# Designing a minibinder against HxlR

The target was the HTH-type transcriptional activator HxlR from Streptococcus hyointestinalis.

Target sequence: MNADYYYVDECSVRYALSILHGKWRLPIIWELTKKDKLRFGELQNNLEGISAIALSKELKALQDLKLVVRETLPSQNNYVAYTLTSLGHQLRPAIMSLGEWGEKVRQDWTDV

Starting minibinder sequence: DDLMEEFLDAVDYLGMVIDEAEEEGNEDAAEARRQVDEGAEAVEASDDPPEQIRAFAELSRTILRRLAESQ

Here is the predicted structure of the unmutated complex.
Amino acid sequence: MNADYYYVDECSVRYALSILHGKWRLPIIWELTKKDKLRFGELQNNLEGISAIALSKELKALQDLKLVVRETLPSQNNYVAYTLTSLGHQLRPAIMSLGEWGEKVRQDWTDV
Amino acid sequence: DDLMEEFLDAVDYLGMVIDEAEEEGNEDAAEARRQVDEGAEAVEASDDPPEQIRAFAELSRTILRRLAESQ
Repeated sequence: MNADYYYVDECSVRYALSILHGKWRLPIIWELTKKDKLRFGELQNNLEGISAIALSKELKALQDLKLVVRETLPSQNNYVAYTLTSLGHQLRPAIMSLGEWGEKVRQDWTDV
Repeated sequence: DDLMEEFLDAVDYLGMVIDEAEEEGNEDAAEARRQVDEGAEAVEASDDPPEQIRAFAELSRTILRRLAESQ
């Protein structure tokens, strides 16, 4: 029995959080579920408060995780866009459920 | 505006080039990333960035030349 396998399979929720951690990974994926192709500047503008460097680092991490693809579109004057992979799109139902819960909590807790 | 869009495109492009340089073992990649981080922070901290964006564009050309020569 290998300690590496034990940590990876200990808890599916913990494993998901080890991949989707931080302030920006889920919001980035969410923006890409809303619109198929977004340029770097469009992502930064849609994600209020993220610095250009933070966005660059998170997009690299998401690409390494095979959740996001950076595409150069030669037919559009070398236009560069970010899109979700098939694996990245599989997160949409989970993000939707998490967002619904967050909205309910936001409304309930801010009324006090 | 046009200058801010150029800045953001440059950050994106430099990030890609530096990532590739790191994967290839280019010894100048770490310094290049530090310089890009500092330059981009200077642009975003500025209340009126046109001068900082132009300085970043010059830095970008220097970085790209250096990485190409180090291969």

All structures and binding effects described here were predicted by computation, and none were measured.

## Helix 1 and the target surface from Arg39 to Tyr82

The first variant, F7W/Y13W/D19R, scored far below the starting design, which served as the parent sequence. In the parent, binder Phe7 and Tyr13 only grazed target Ala52 and Arg70, respectively, while Asp19 lay against target Lys60. The variant could not be placed reliably on the target. An arginine facing Lys60 may have been repelled, or the tryptophans may have been too bulky, but the three effects could not be separated.

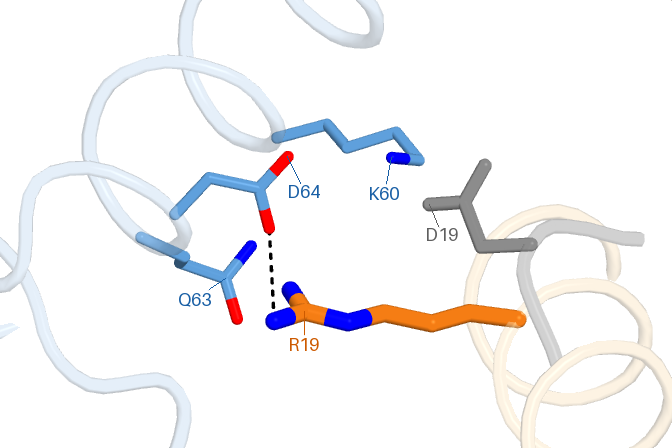
The D19R edit near target Lys60, Gln63 and Asp64, with the old side chain in gray, the new one in orange and target residues in blue. Each close-up shows one of several predicted models, with close polar atoms joined by dashes; the description keeps to bonds found in a majority of the models.

With L8A/D9E/E23R, predicted binding was much weaker. Binder Ala8 still touched target Phe40 but lacked leucine's reach to Gly41, and Glu9 preserved the salt bridge to target Arg39. Arg23 lost the salt bridge to target Lys60, which paired with binder Asp19 instead and also had the like-charged binder Arg33 nearby. Elsewhere, binder Val11 left Phe40, and binder Glu44 lost its hydrogen bond to target Gln44 and its side-chain packing with Ala52. The disturbance thus spread well beyond the edited positions.

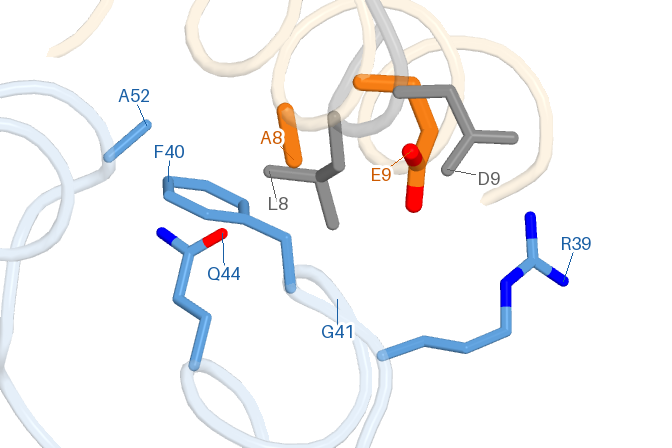
The L8A and D9E edits beside target Arg39, Phe40, Gly41, Gln44 and Ala52.

E23I alone made the modelled interaction far weaker. Isoleucine has no charge with which to replace the salt bridge from binder Glu23 to target Lys60, and no dependable binding arrangement emerged. This suggested that the ion pair mattered, and that its loss could have contributed to the previous result.

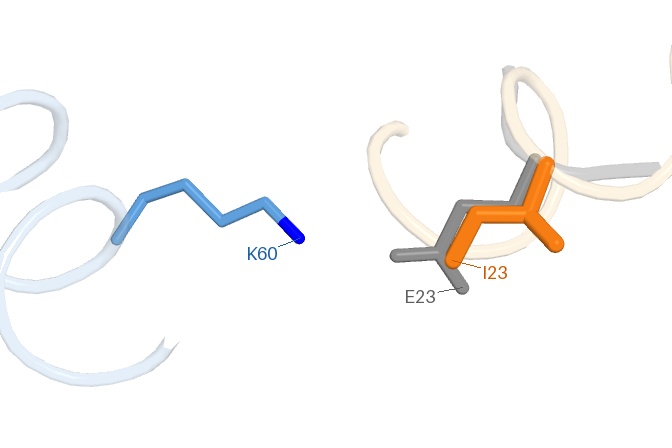
The E23I edit near target Lys60, with the variant laid onto the parent's pose.

The modelled interface deteriorated sharply with D12E. Binder Asp12 had nestled against target Phe40 and Tyr82, formed a salt bridge with Arg70 and hydrogen-bonded to Tyr82. Glutamate keeps the charge and adds only a methylene group, yet the variant's position became uncertain. A carboxylate serving several partners probably has little freedom to move, so a chemically conservative edit can still be disruptive.

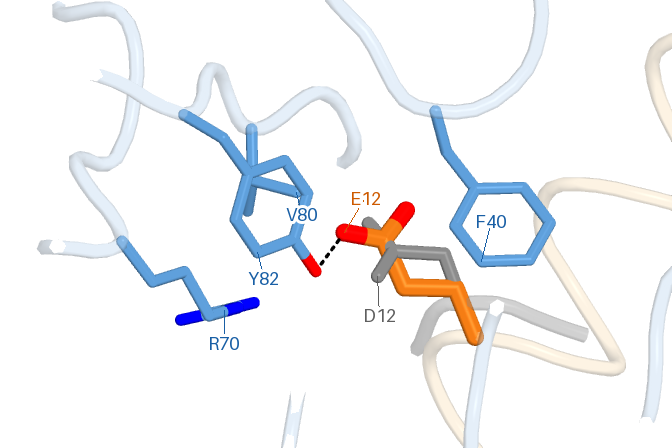
The D12E edit among target Phe40, Arg70, Val80 and Tyr82.

M16W/E23W/V36W also ranked far below the parent sequence and gave no trustworthy complex. Binder Met16 had rested against target Arg70, and Val36 on helix 2 had just brushed target Ile53. Large, rigid indole rings may have crowded these sites. However, the variant also removed the acid at position 23, so bulk need not have been the cause.

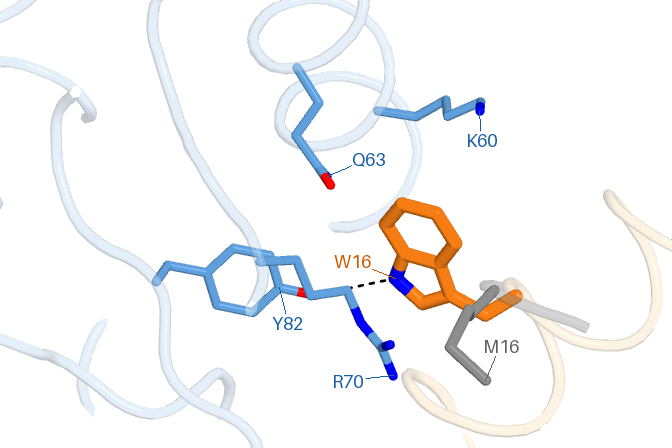
The M16W edit with target Lys60, Gln63, Arg70 and Tyr82.

## Helix 2 and the target surface around Gln44 and Ile53

E44K left predicted binding much weaker. Binder Glu44 had lain against target Ser51 and Ala52, hydrogen-bonding to Gln44 and to the backbone of Ala52. With lysine, the binder had no well-defined placement. A carboxylate accepts hydrogen bonds, whereas lysine's ammonium group donates them, so the site probably needed an acceptor.

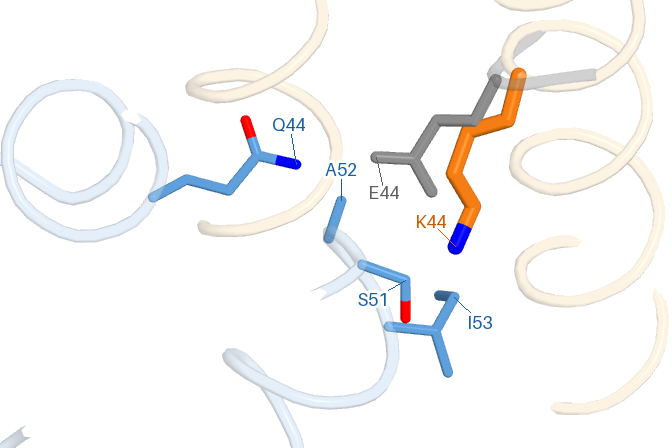
The E44K edit near target Gln44, Ser51, Ala52 and Ile53, with the variant superimposed on the parent's pose.

For V36A, the modelled interaction became far weaker. Binder Val36 had made only a glancing contact with target Ile53, which hardly explains why the alanine variant could not be positioned with any certainty. The valine may have supported the packing between the binder's own helices.

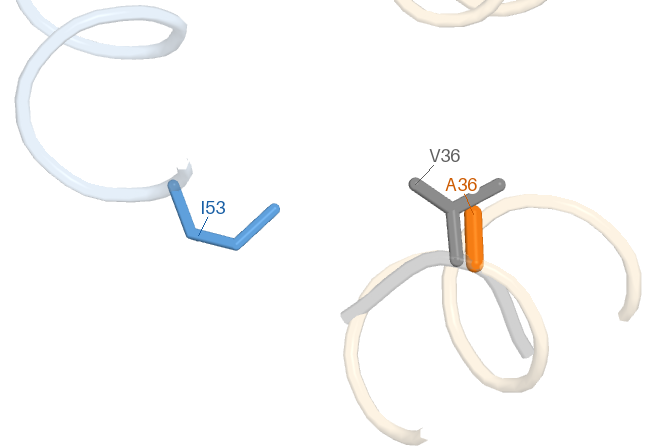
The V36A edit near target Ile53, with the variant laid onto the parent's pose.

The E44N variant scored below the parent sequence, though by less than E44K had. The binder adopted a different pose, in which Asn44 hydrogen-bonded to target Gln44 and touched Gly41 but no longer met Ser51 or Ala52. An amide can still accept a hydrogen bond, which may be why it fared better than lysine. Being shorter and neutral, it apparently could not do all that glutamate had done.

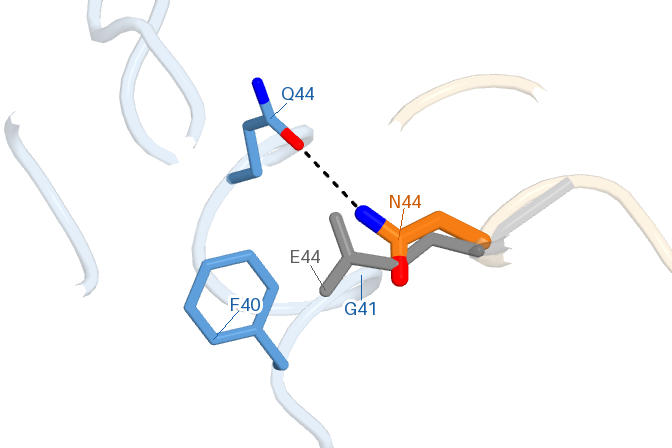
The E44N edit by target Phe40, Gly41 and Gln44, with the old binder laid onto the new pose.

D37E strengthened the modelled interaction. Like the aspartate before it, binder Glu37 leaned on target Ile53 and formed a salt bridge with Lys57. Since the partners were unchanged, any explanation is tentative: the extra methylene may have let the acid reach the lysine more comfortably while covering the isoleucine. The same substitution had been costly at position 12, which shows how much the surroundings matter. D37E was carried forward into the new parent sequence.

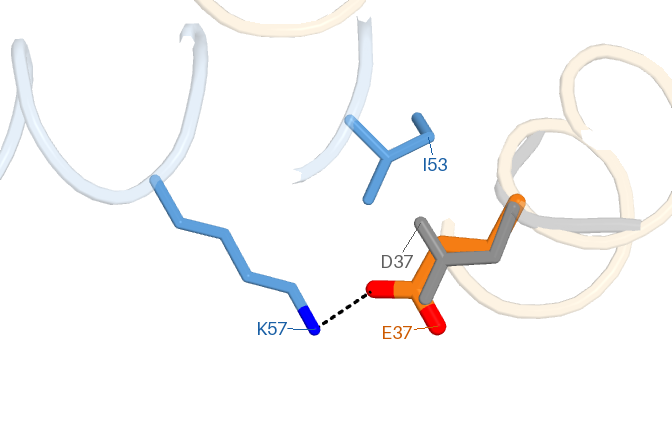
The D37E edit beside target Ile53 and Lys57.

## Central and peripheral positions on both helices

Against this parent, Y13D/G15M/E23D made the modelled interface deteriorate greatly, leaving no credible docking arrangement. Binder Tyr13 and Gly15 had been only marginally in contact with target Arg70 and Ser56, respectively. Asp23 kept the negative charge but may have been too short to reach target Lys60. Exchanging an aromatic ring for an acid at position 13 could also have unsettled the helix, and no single edit could be blamed.

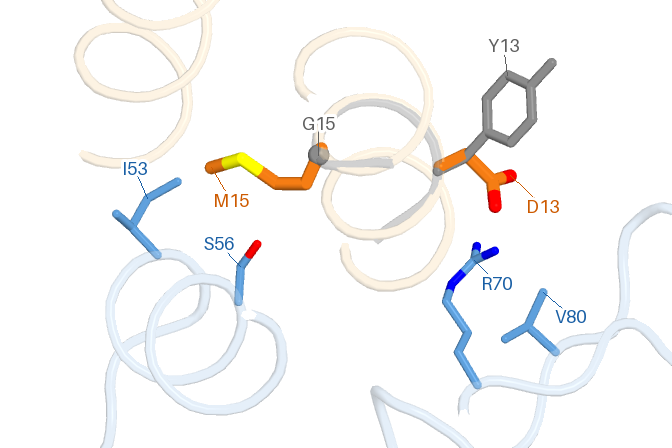
The G15M and Y13D edits near target Ile53, Ser56, Arg70 and Val80, with the variant overlaid on the parent's pose.

Predicted binding was far weaker with E41N, and the binder's location on the target became unclear. Binder Glu41 had no persistent contact with the target, so the contacts offer no explanation. Asparagine's poorer helix propensity or the loss of a negative charge might have played a part.

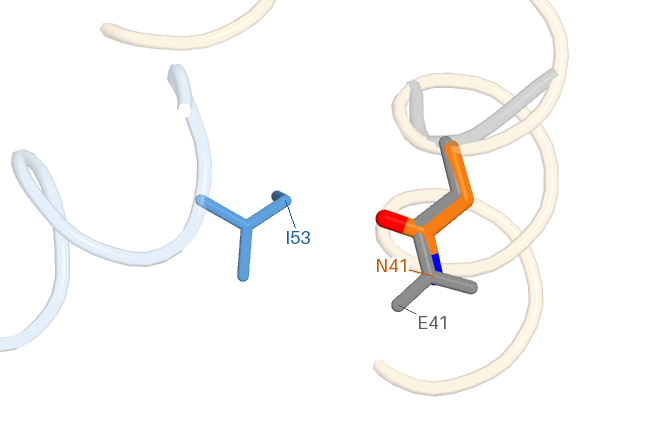
The E41N edit near target Ile53, with the variant laid onto the parent's pose.

L8G/D12E/V36L scored well below the parent sequence, a large drop that came without a reliable model of the complex. Glycine removed the binder Leu8 side chain, which in this parent covered target Phe40, Gly41 and Gln44. Leu36 enlarged a residue at the fringe of target Ile53. D12E had already been damaging alone in the starting design, so this variant revealed little about the other two edits.

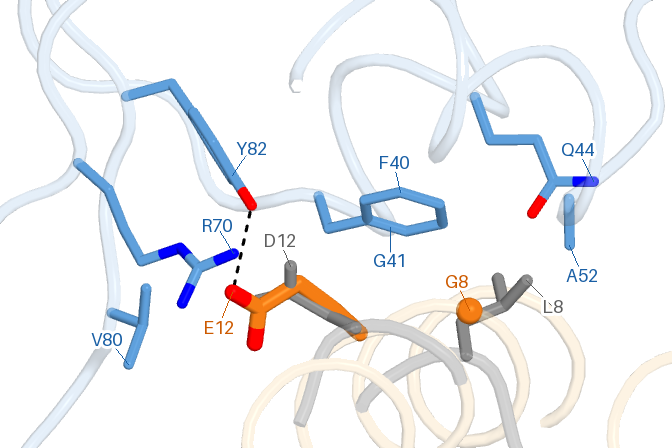
The D12E and L8G edits with target Phe40, Gly41, Gln44, Ala52, Arg70, Val80 and Tyr82.

With D12N, the modelled interaction was again much weaker, and the binder found no convincing position. Asparagine is close to aspartate in size and could in principle still hydrogen-bond to target Tyr82, but it cannot form a salt bridge with Arg70. Taken with D12E, this implied that binder position 12 needed both the charge and the short reach of aspartate.

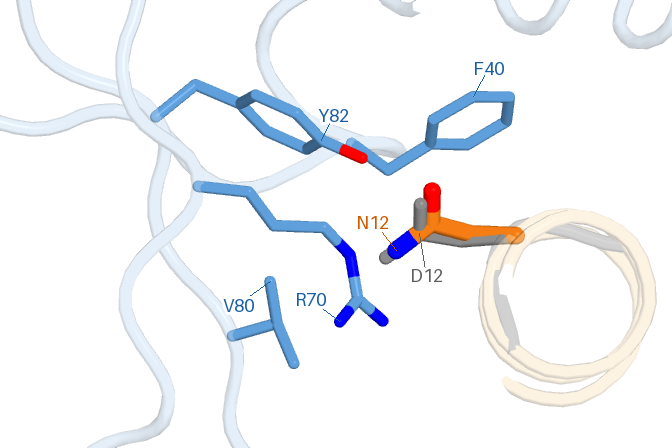
The D12N edit among target Phe40, Arg70, Val80 and Tyr82, with the variant superimposed on the parent's pose.

M16T/D19W/E41N brought a large deterioration of the modelled interface, whose geometry became uncertain. Threonine shortened the binder side chain that had met target Arg70, and tryptophan replaced the small acid next to target Lys60. Because E41N alone had caused a large drop from the same parent, neither of the other edits could be judged here.

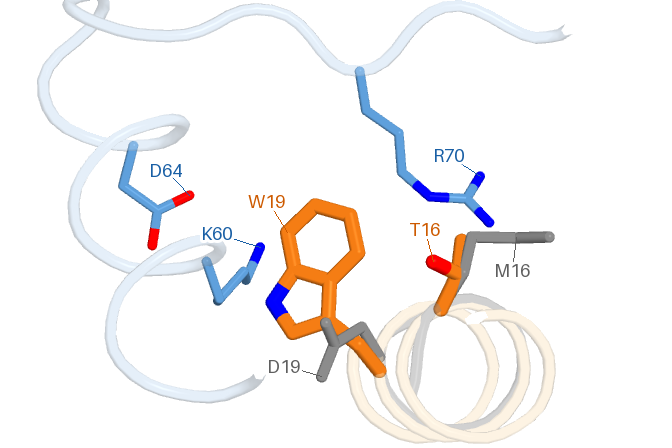
The M16T and D19W edits near target Lys60, Asp64 and Arg70, with the variant laid onto the parent's pose.

## The target helix from Ile53 to Lys60

E37R weakened predicted binding. Binder Arg37 lost the salt bridge to target Lys57 and kept only a faint contact with Ile53, while binder Glu44 lost its side-chain packing with target Ala52. Both acids tried at position 37 had paired with Lys57, so the reversed charge was the likely cause.

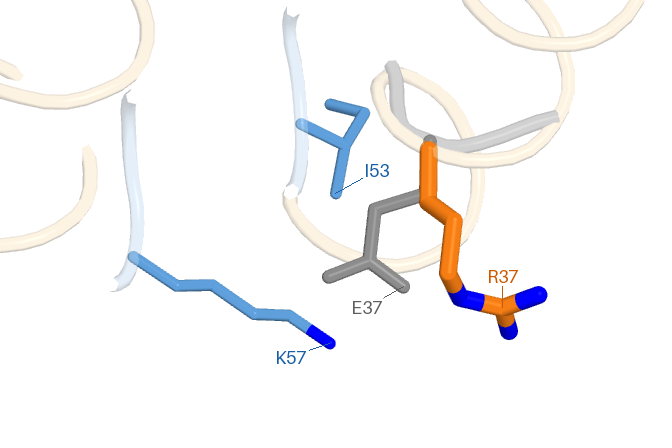
The E37R edit beside target Ile53 and Lys57.

The modelled interface improved with G15M/D19F/S60G. Where binder Gly15 had scarcely reached target Ser56, methionine settled against both Ile53 and Ser56. Binder Phe19 spread across target Ser56, Lys57 and Lys60, whereas aspartate had met only Lys60. Lysine has a long hydrocarbon stem beneath its charged tip, which can make a good resting place for an aromatic ring. Binder position 60, on helix 3, made no lasting target contact as either serine or glycine.

The added nonpolar packing plausibly outweighed the like-charge approaches that appeared, binder Glu23 near target Asp64 and binder Arg33 near target Lys57. Still, no edit was tested alone, and G15M had also been part of a variant that scored poorly. All three edits were carried forward together.

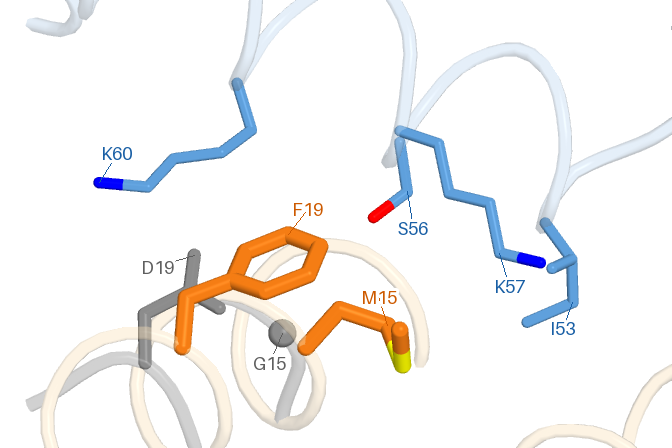
The D19F and G15M edits against target Ile53, Ser56, Lys57 and Lys60.

## The resulting complex

The best design overall carried G15M/D19F/D37E/S60G. It scored above the starting design, and its interface was predicted with confidence.

Final sequence: DDLMEEFLDAVDYLMMVIFEAEEEGNEDAAEARRQVEEGAEAVEASDDPPEQIRAFAELGRTILRRLAESQ

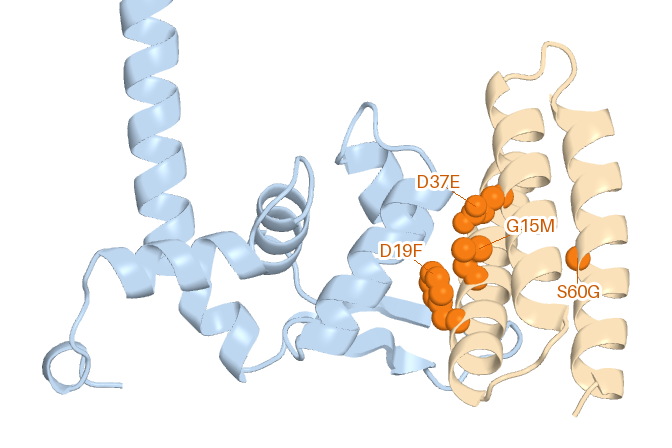
The whole final complex, with the target in pale blue, the binder in pale orange and the side chains that differ from the start as orange spheres.

## What HxlR wants from a binder

The predictions favored precisely placed acids on the binder. Position 12 needed aspartate to engage target Arg70 and Tyr82. Glutamate was preferred at position 23 opposite Lys60, at position 37 opposite Lys57, and at position 44 beside Gln44 and the Ala52 backbone. Either acid at position 9 could pair with target Arg39.

Between these polar contacts, the favored design supplied nonpolar surface. Binder Leu8 and Val11 covered target Phe40, Met16 lay against Arg70, and Ala40 met Ile53. Met15 and Phe19 extended the packing along the target helix from Ile53 to Lys60, although their benefit was seen only jointly and alongside S60G.

The predictions argued against lengthening or neutralizing binder Asp12, removing the acid at position 23, putting a positive charge at 37 or 44, and shortening Glu44 to asparagine. They also favored keeping binder Val36 and Glu41, where single edits were very costly despite little or no direct contact with the target.